A minibinder against a YbaK-domain protein

The starting design is a helical minibinder of 63 residues that lies with its first helix against the target, a YbaK/aminoacyl-tRNA synthetase-associated domain-containing protein from Euryarchaeota. The structures and all effects on binding come from computational prediction, not measurement.

The target: MKNLKERVKNYDTEFIEFKEKVRTVKQAEELLGISSREIIKSLVMIGDEPILCIIPGNKSIDFKKLRKFCENIRLATEEEVLNMTGYKVGGVPPILDIKVLIDKRVMNKEYVYGGGGNEHALLKIKPQDIVKINRNIEIVNIAK

The starting binder: NEEEEGMQILQFFFDEEEVEELEEAKEELSPEELLKRIKELMEDNGGTDEEARKAIRYLLKQQ

At the binder's N terminus, N1 and E4 meet the target's E78, and E4 forms a salt bridge with target R23. Further along, binder Q8, F12 and F13 cover a hydrophobic patch made of the target's L43, I61, F63, L75 and V89. Main-chain hydrogen bonds tie binder F12 to target I61 and binder E16 to target N58, while binder N45 reaches target F63 from a later loop. Each mutant is made from, and compared with, the best design so far, which I call the parent.

The first mutant is E5S/F14V. Binder E5, in helix 1, only grazes the target's T77 and E78, and F14, in the following loop, brushes the target's K41, K59 and S60. This variant is predicted to bind less tightly than the parent and is dropped. It has no reliable placement on the target, so there are no new contacts to read, and either edit could be responsible.

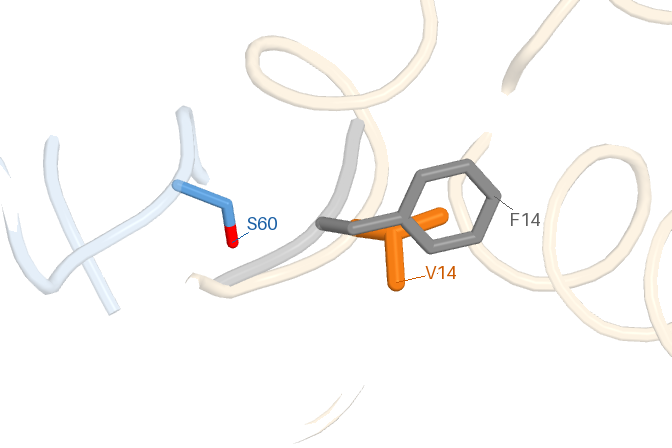
F14V laid onto the parent's pose near target S60, with the old side chain gray, the new one orange and the target's residues blue. In every panel, a dashed line is a polar contact in that particular model; the text follows the consensus of the predictions, so the two can differ.

In N1S/F12I, the outgoing asparagine hydrogen-bonds through its backbone to target E78, and the phenylalanine rests on the target's L43 and I61. With both edits in place, predicted binding is far stronger, and this becomes the parent. S1 and I12 keep the backbone bonds, and I12 also meets the target's M45, F63 and L75. Binder F13 now reaches target L75, and binder N45 trades its hydrogen bond to target K144 for one to the main chain of target I61. Removing the bulky ring may let the helix settle better, though neither edit can be credited alone.

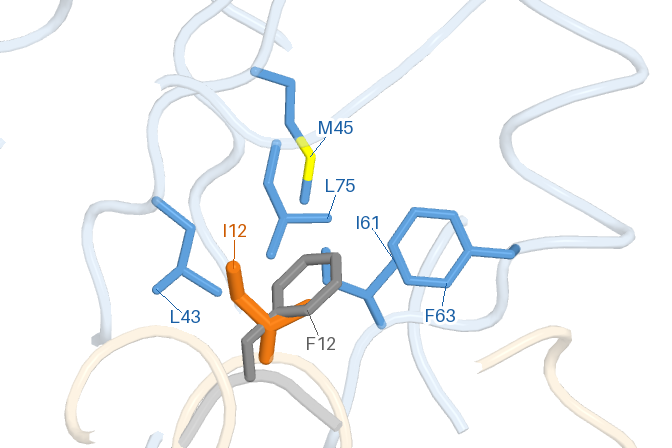
F12I among the target's L43, M45, I61, F63 and L75.

E5D shortens the glutamate that skims the target's T77 and E78. The model suggests that it raises affinity, and it is carried forward. D5 sits against target T77 and hydrogen-bonds to the backbone of target E78. The charge is unchanged, so the likely advantage is geometric: the shorter, less flexible side chain holds its carboxylate where the main chain can use it.

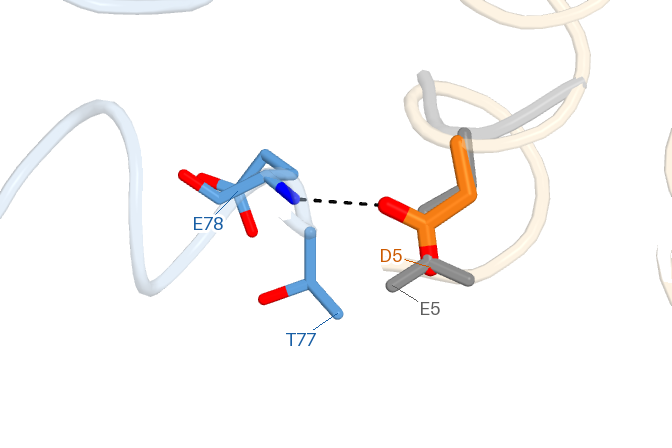
E5D beside the target's T77 and E78.

D5P replaces that aspartate, with its hold on the target's T77 and E78, by proline. The mutant is predicted to bind far less tightly, so D5 stays. P5 makes only a glancing contact with target E78. Its ring cannot supply the hydrogen bond, and it may also distort the beginning of the helix.

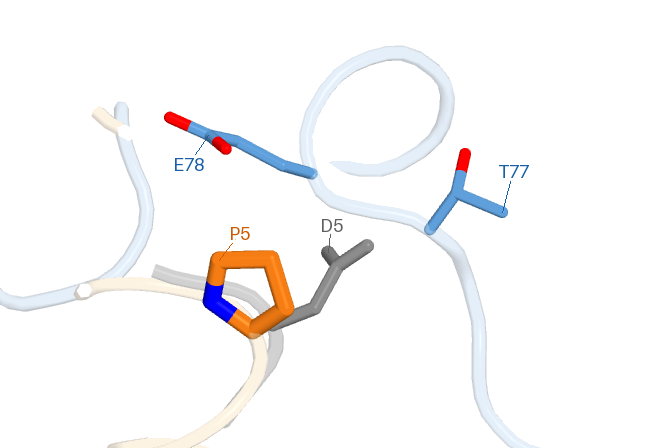
D5P with the target's T77 and E78.

F14Y adds a hydroxyl to the loop phenylalanine that lightly touches the target's K41, K59 and S60. With tyrosine in place, predicted binding is far weaker, and F14 is kept. The mutant cannot be placed on the target with any certainty, and the faint contacts of F14 do not explain so large a loss. The ring may help shape the binder's loop, in a setting that does not accommodate a polar tip.

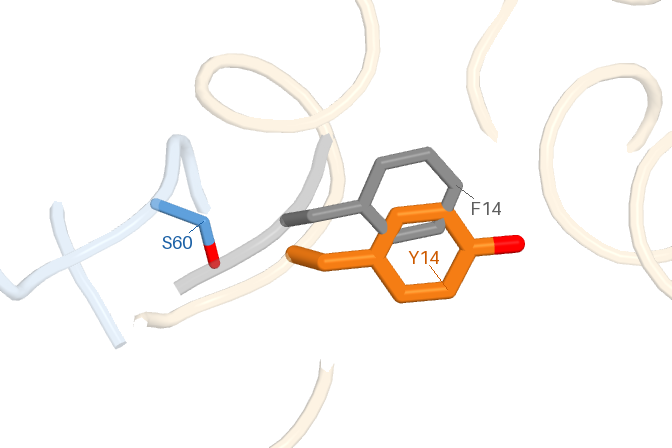
F14Y near target S60.

S1V changes the terminal serine, whose backbone bonds to target E78. Per the model, it probably lowers affinity a great deal, and the serine is retained. V1 leans on target E78 without the hydrogen bond, and binder D5 now lies close to that residue's negative charge. I suspect that a branched, nonpolar residue shifts the terminus enough to cost a bond and introduce repulsion.

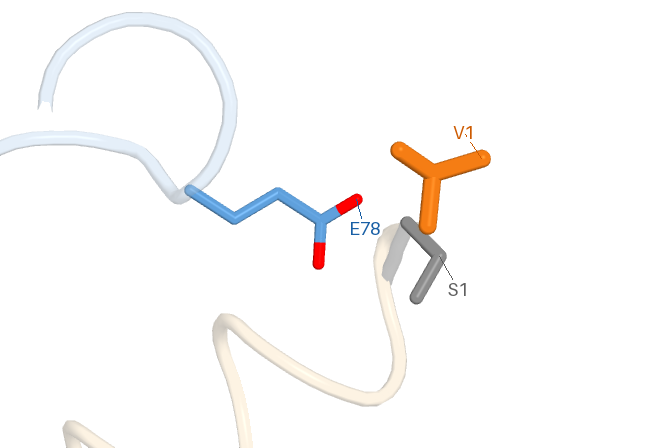
S1V next to target E78.

Q8A trims a helix 1 glutamine that, in this parent, hydrogen-bonds to the backbone of target A76 and lies against target V89. The variant is computed to bind less tightly, and it is not kept. A8 scarcely reaches V89 and has no side-chain amide to offer, so both the length and the polar tip of glutamine appear useful.

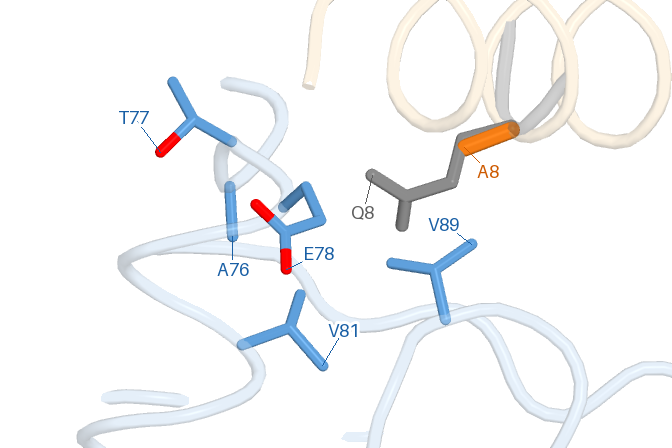
Q8A with the target's A76, T77, E78, V81 and V89.

I12A cuts back the isoleucine nestled among the target's L43, M45, I61, F63 and L75. With alanine there, predicted binding is stronger, and this mutant becomes the parent. A12 keeps the main-chain bond to target I61 and still touches the target's L43 and L75, but its other packing goes, as does the contact of binder F13 with target L75. Lost contacts do not explain a gain. One possibility is that a small side chain lets the two backbones meet with less strain.

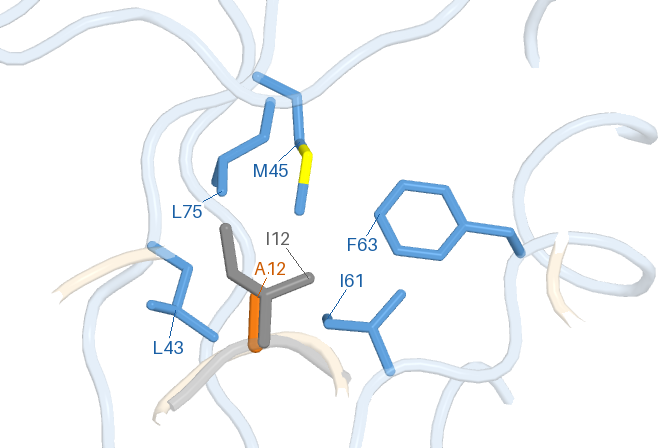
I12A among the target's L43, M45, I61, F63 and L75.

I56F puts a ring in helix 4, at a position with no lasting contact with the target. With it in place, computed binding is about the same, and the parent stands. F56 also stays off the interface. Elsewhere, binder E23 gains a salt bridge to target K26, while binder N45 leaves the target's I61 and F63 and bonds to its K144. These shifts may offset one another.

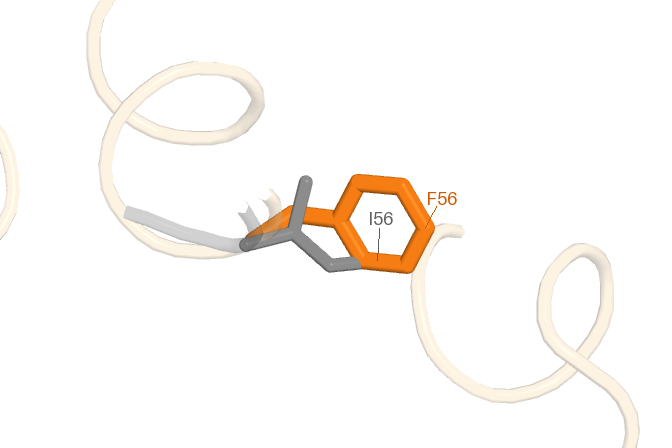
I56F, with no target residue near enough to draw.

I38A removes bulk from helix 3, again at a residue that does not engage the target. The prediction is that affinity probably does not change, and the edit is left behind. A38 makes no persistent contact either. Binder Q11 gains a bond to the backbone of target V25, and the bridge from binder E23 to target K26 appears again, without evident benefit.

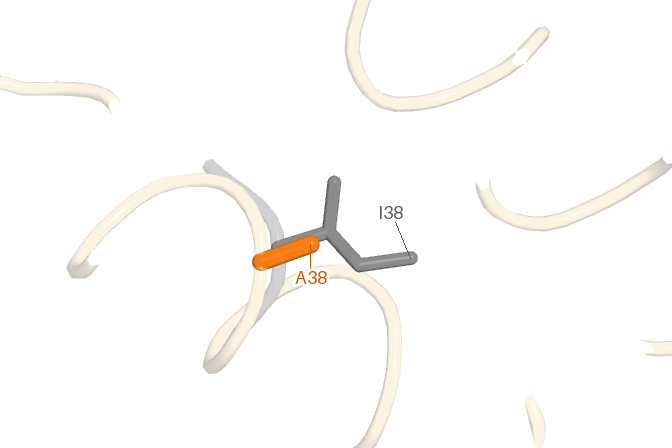
I38A, with no target residue within drawing range.

Y58F takes the hydroxyl off a helix 4 tyrosine that just brushes target T24. This mutant is expected to bind about as tightly as the parent and is not adopted. F58 lightly touches the target's R23 and T24, and the hydroxyl seems dispensable at this edge of the interface.

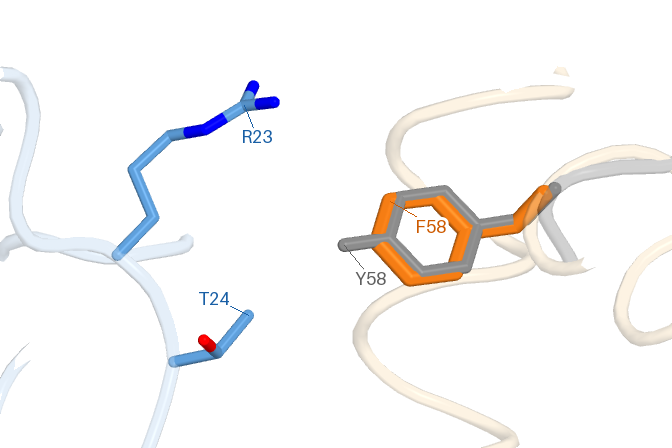
Y58F near the target's R23 and T24.

F13Y/L60M adds a hydroxyl to the helix 1 ring that rests on target F63 and changes a helix 4 leucine outside the interface. With the pair in place, predicted binding is essentially level, so the parent is unchanged. Y13 still lies against target F63, and M60 finds no regular partner. Preserving the aromatic contact is presumably enough.

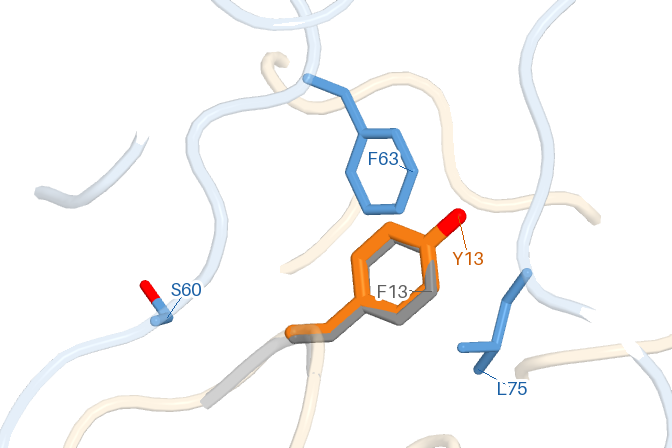
F13Y with the target's S60, F63 and L75.

A55V enlarges a helix 4 alanine that has no sustained contact with the target. The model indicates no real change in affinity, and the alanine stays. V55 does not engage the target either, which probably accounts for the indifference.

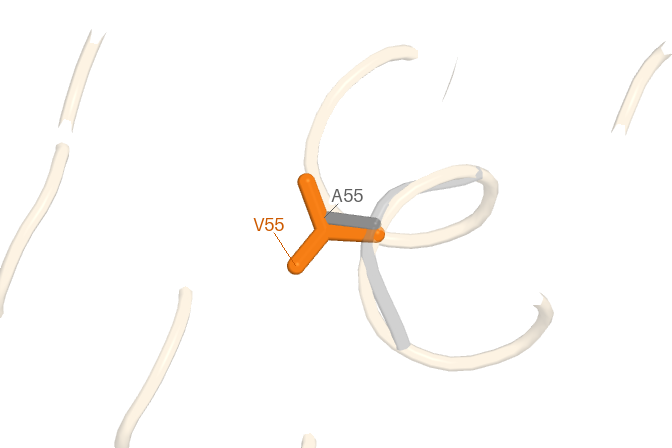
A55V, with no target residue close enough to show.

D5R/A12E reverses the charge of the aspartate at the target's T77 and E78 and puts an acid in place of the alanine on the target's L43 and L75. The variant is predicted to bind far less tightly and is discarded. No dependable pose emerges, so the explanation rests on chemistry. Arginine cannot accept a hydrogen bond as aspartate does, and glutamate would bring bulk and charge into a hydrophobic site. Either or both could do the damage.

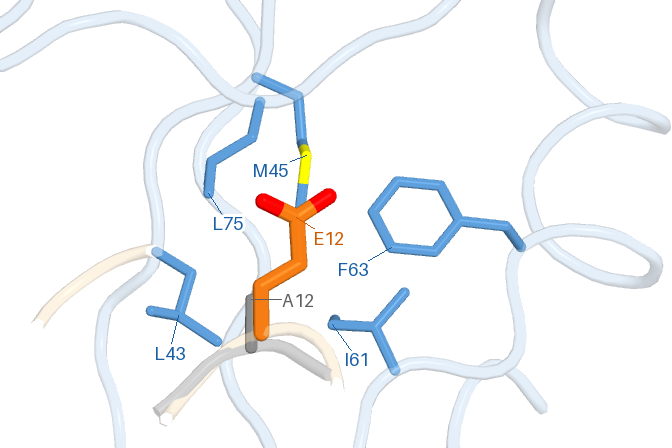
A12E laid onto the parent's pose among the target's L43, M45, I61, F63 and L75.

E16D shortens a helix 2 glutamate that hydrogen-bonds to target S36, pairs backbones with target N58 and sits near the like charge of target E29. With aspartate there, modelled binding is about the same, and E16 is kept. D16 reproduces all these interactions, including the proximity to E29, so side-chain length seems to matter little between these acids.

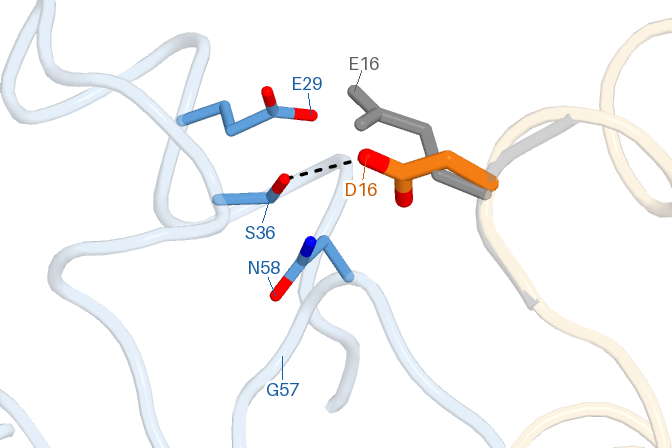
E16D with the target's E29, S36, G57 and N58.

F13K exchanges the ring lying on target F63 for a lysine. According to the model, affinity probably falls steeply, and F13 remains. K13 still touches F63, but binder N45 loses its packing against target K144, and binder D5 comes near the charge of target E78, although binder E4 escapes that of target E119. A flexible, charged chain is likely a poor substitute for an aromatic face beside this hydrophobic patch, even when contact persists.

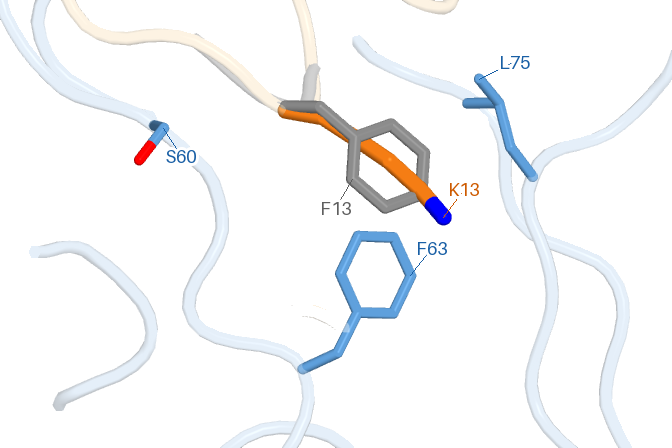
F13K with the target's S60, F63 and L75.

K54L/Y58F edits helix 4 at a lysine clear of the interface and at the tyrosine that grazes target T24. The mutant is computed to bind about as tightly as the parent, and neither edit is taken up. L54 has no settled contact, and F58 again skims the target's R23 and T24, consistent with a peripheral role for this helix.

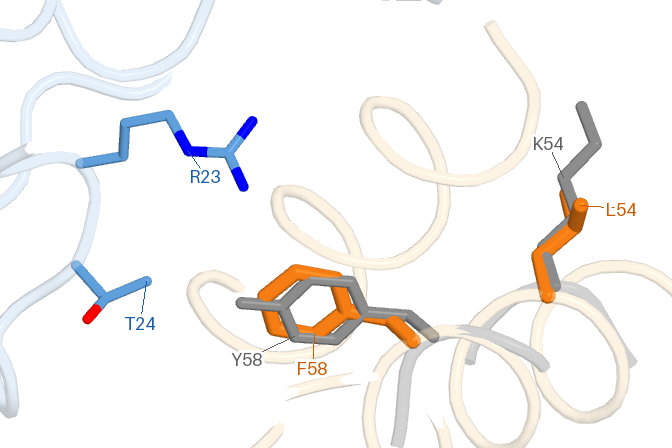
Y58F and K54L, shown with the target's R23 and T24.

F13Y/Y58F combines the aromatic swaps at the ring on target F63 and the ring near target T24. With both in place, predicted binding is about the same, and the parent holds. Y13 stays on F63, and F58 remains marginal by the target's R23 and T24. Binder E4 loses its salt bridge to R23 at no apparent cost, which suggests that this bridge is not essential.

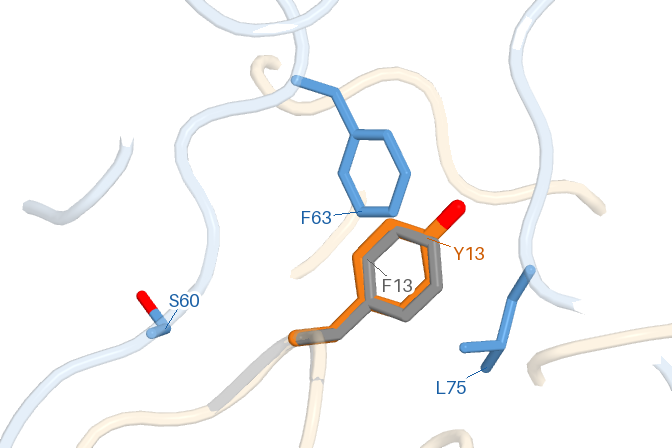
F13Y beside the target's S60, F63 and L75.

The best design overall is the parent established by I12A, which differs from the start by N1S/E5D/F12A. It is predicted to bind far more tightly than the starting design, and its interface is modelled with confidence.

The final binder: SEEEDGMQILQAFFDEEEVEELEEAKEELSPEELLKRIKELMEDNGGTDEEARKAIRYLLKQQ

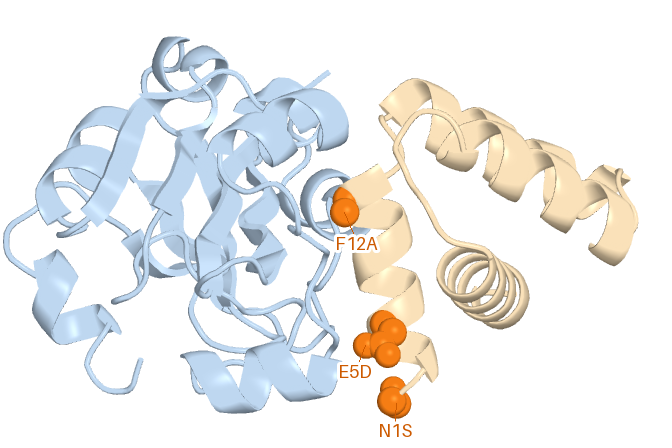
The whole final complex, with the target pale blue, the binder pale orange and the side chains that differ from the start as orange spheres.

Against this target, the predictions favor an interface carried by helix 1 and the residues at either end of it, with support from binder N45 at the target's I61, F63 and K144. Around the target's A76, T77 and E78 they favor polar residues that sustain hydrogen bonds: serine over valine at binder position 1, aspartate over glutamate or proline at 5, and glutamine over alanine at 8. On the hydrophobic patch, binder position 12 does best with a small nonpolar side chain and its backbone paired with target I61, while 13 calls for an aromatic ring, phenylalanine or tyrosine, against target F63. Position 14 is best left as phenylalanine despite its slight contacts, and either acid serves at 16.

The single edits predicted to cost most are valine at 1, proline at 5, lysine at 13 and tyrosine at 14, and the pairing of arginine at 5 with glutamate at 12 is also one to avoid. The edits tried in helices 3 and 4 leave predicted binding about where it was.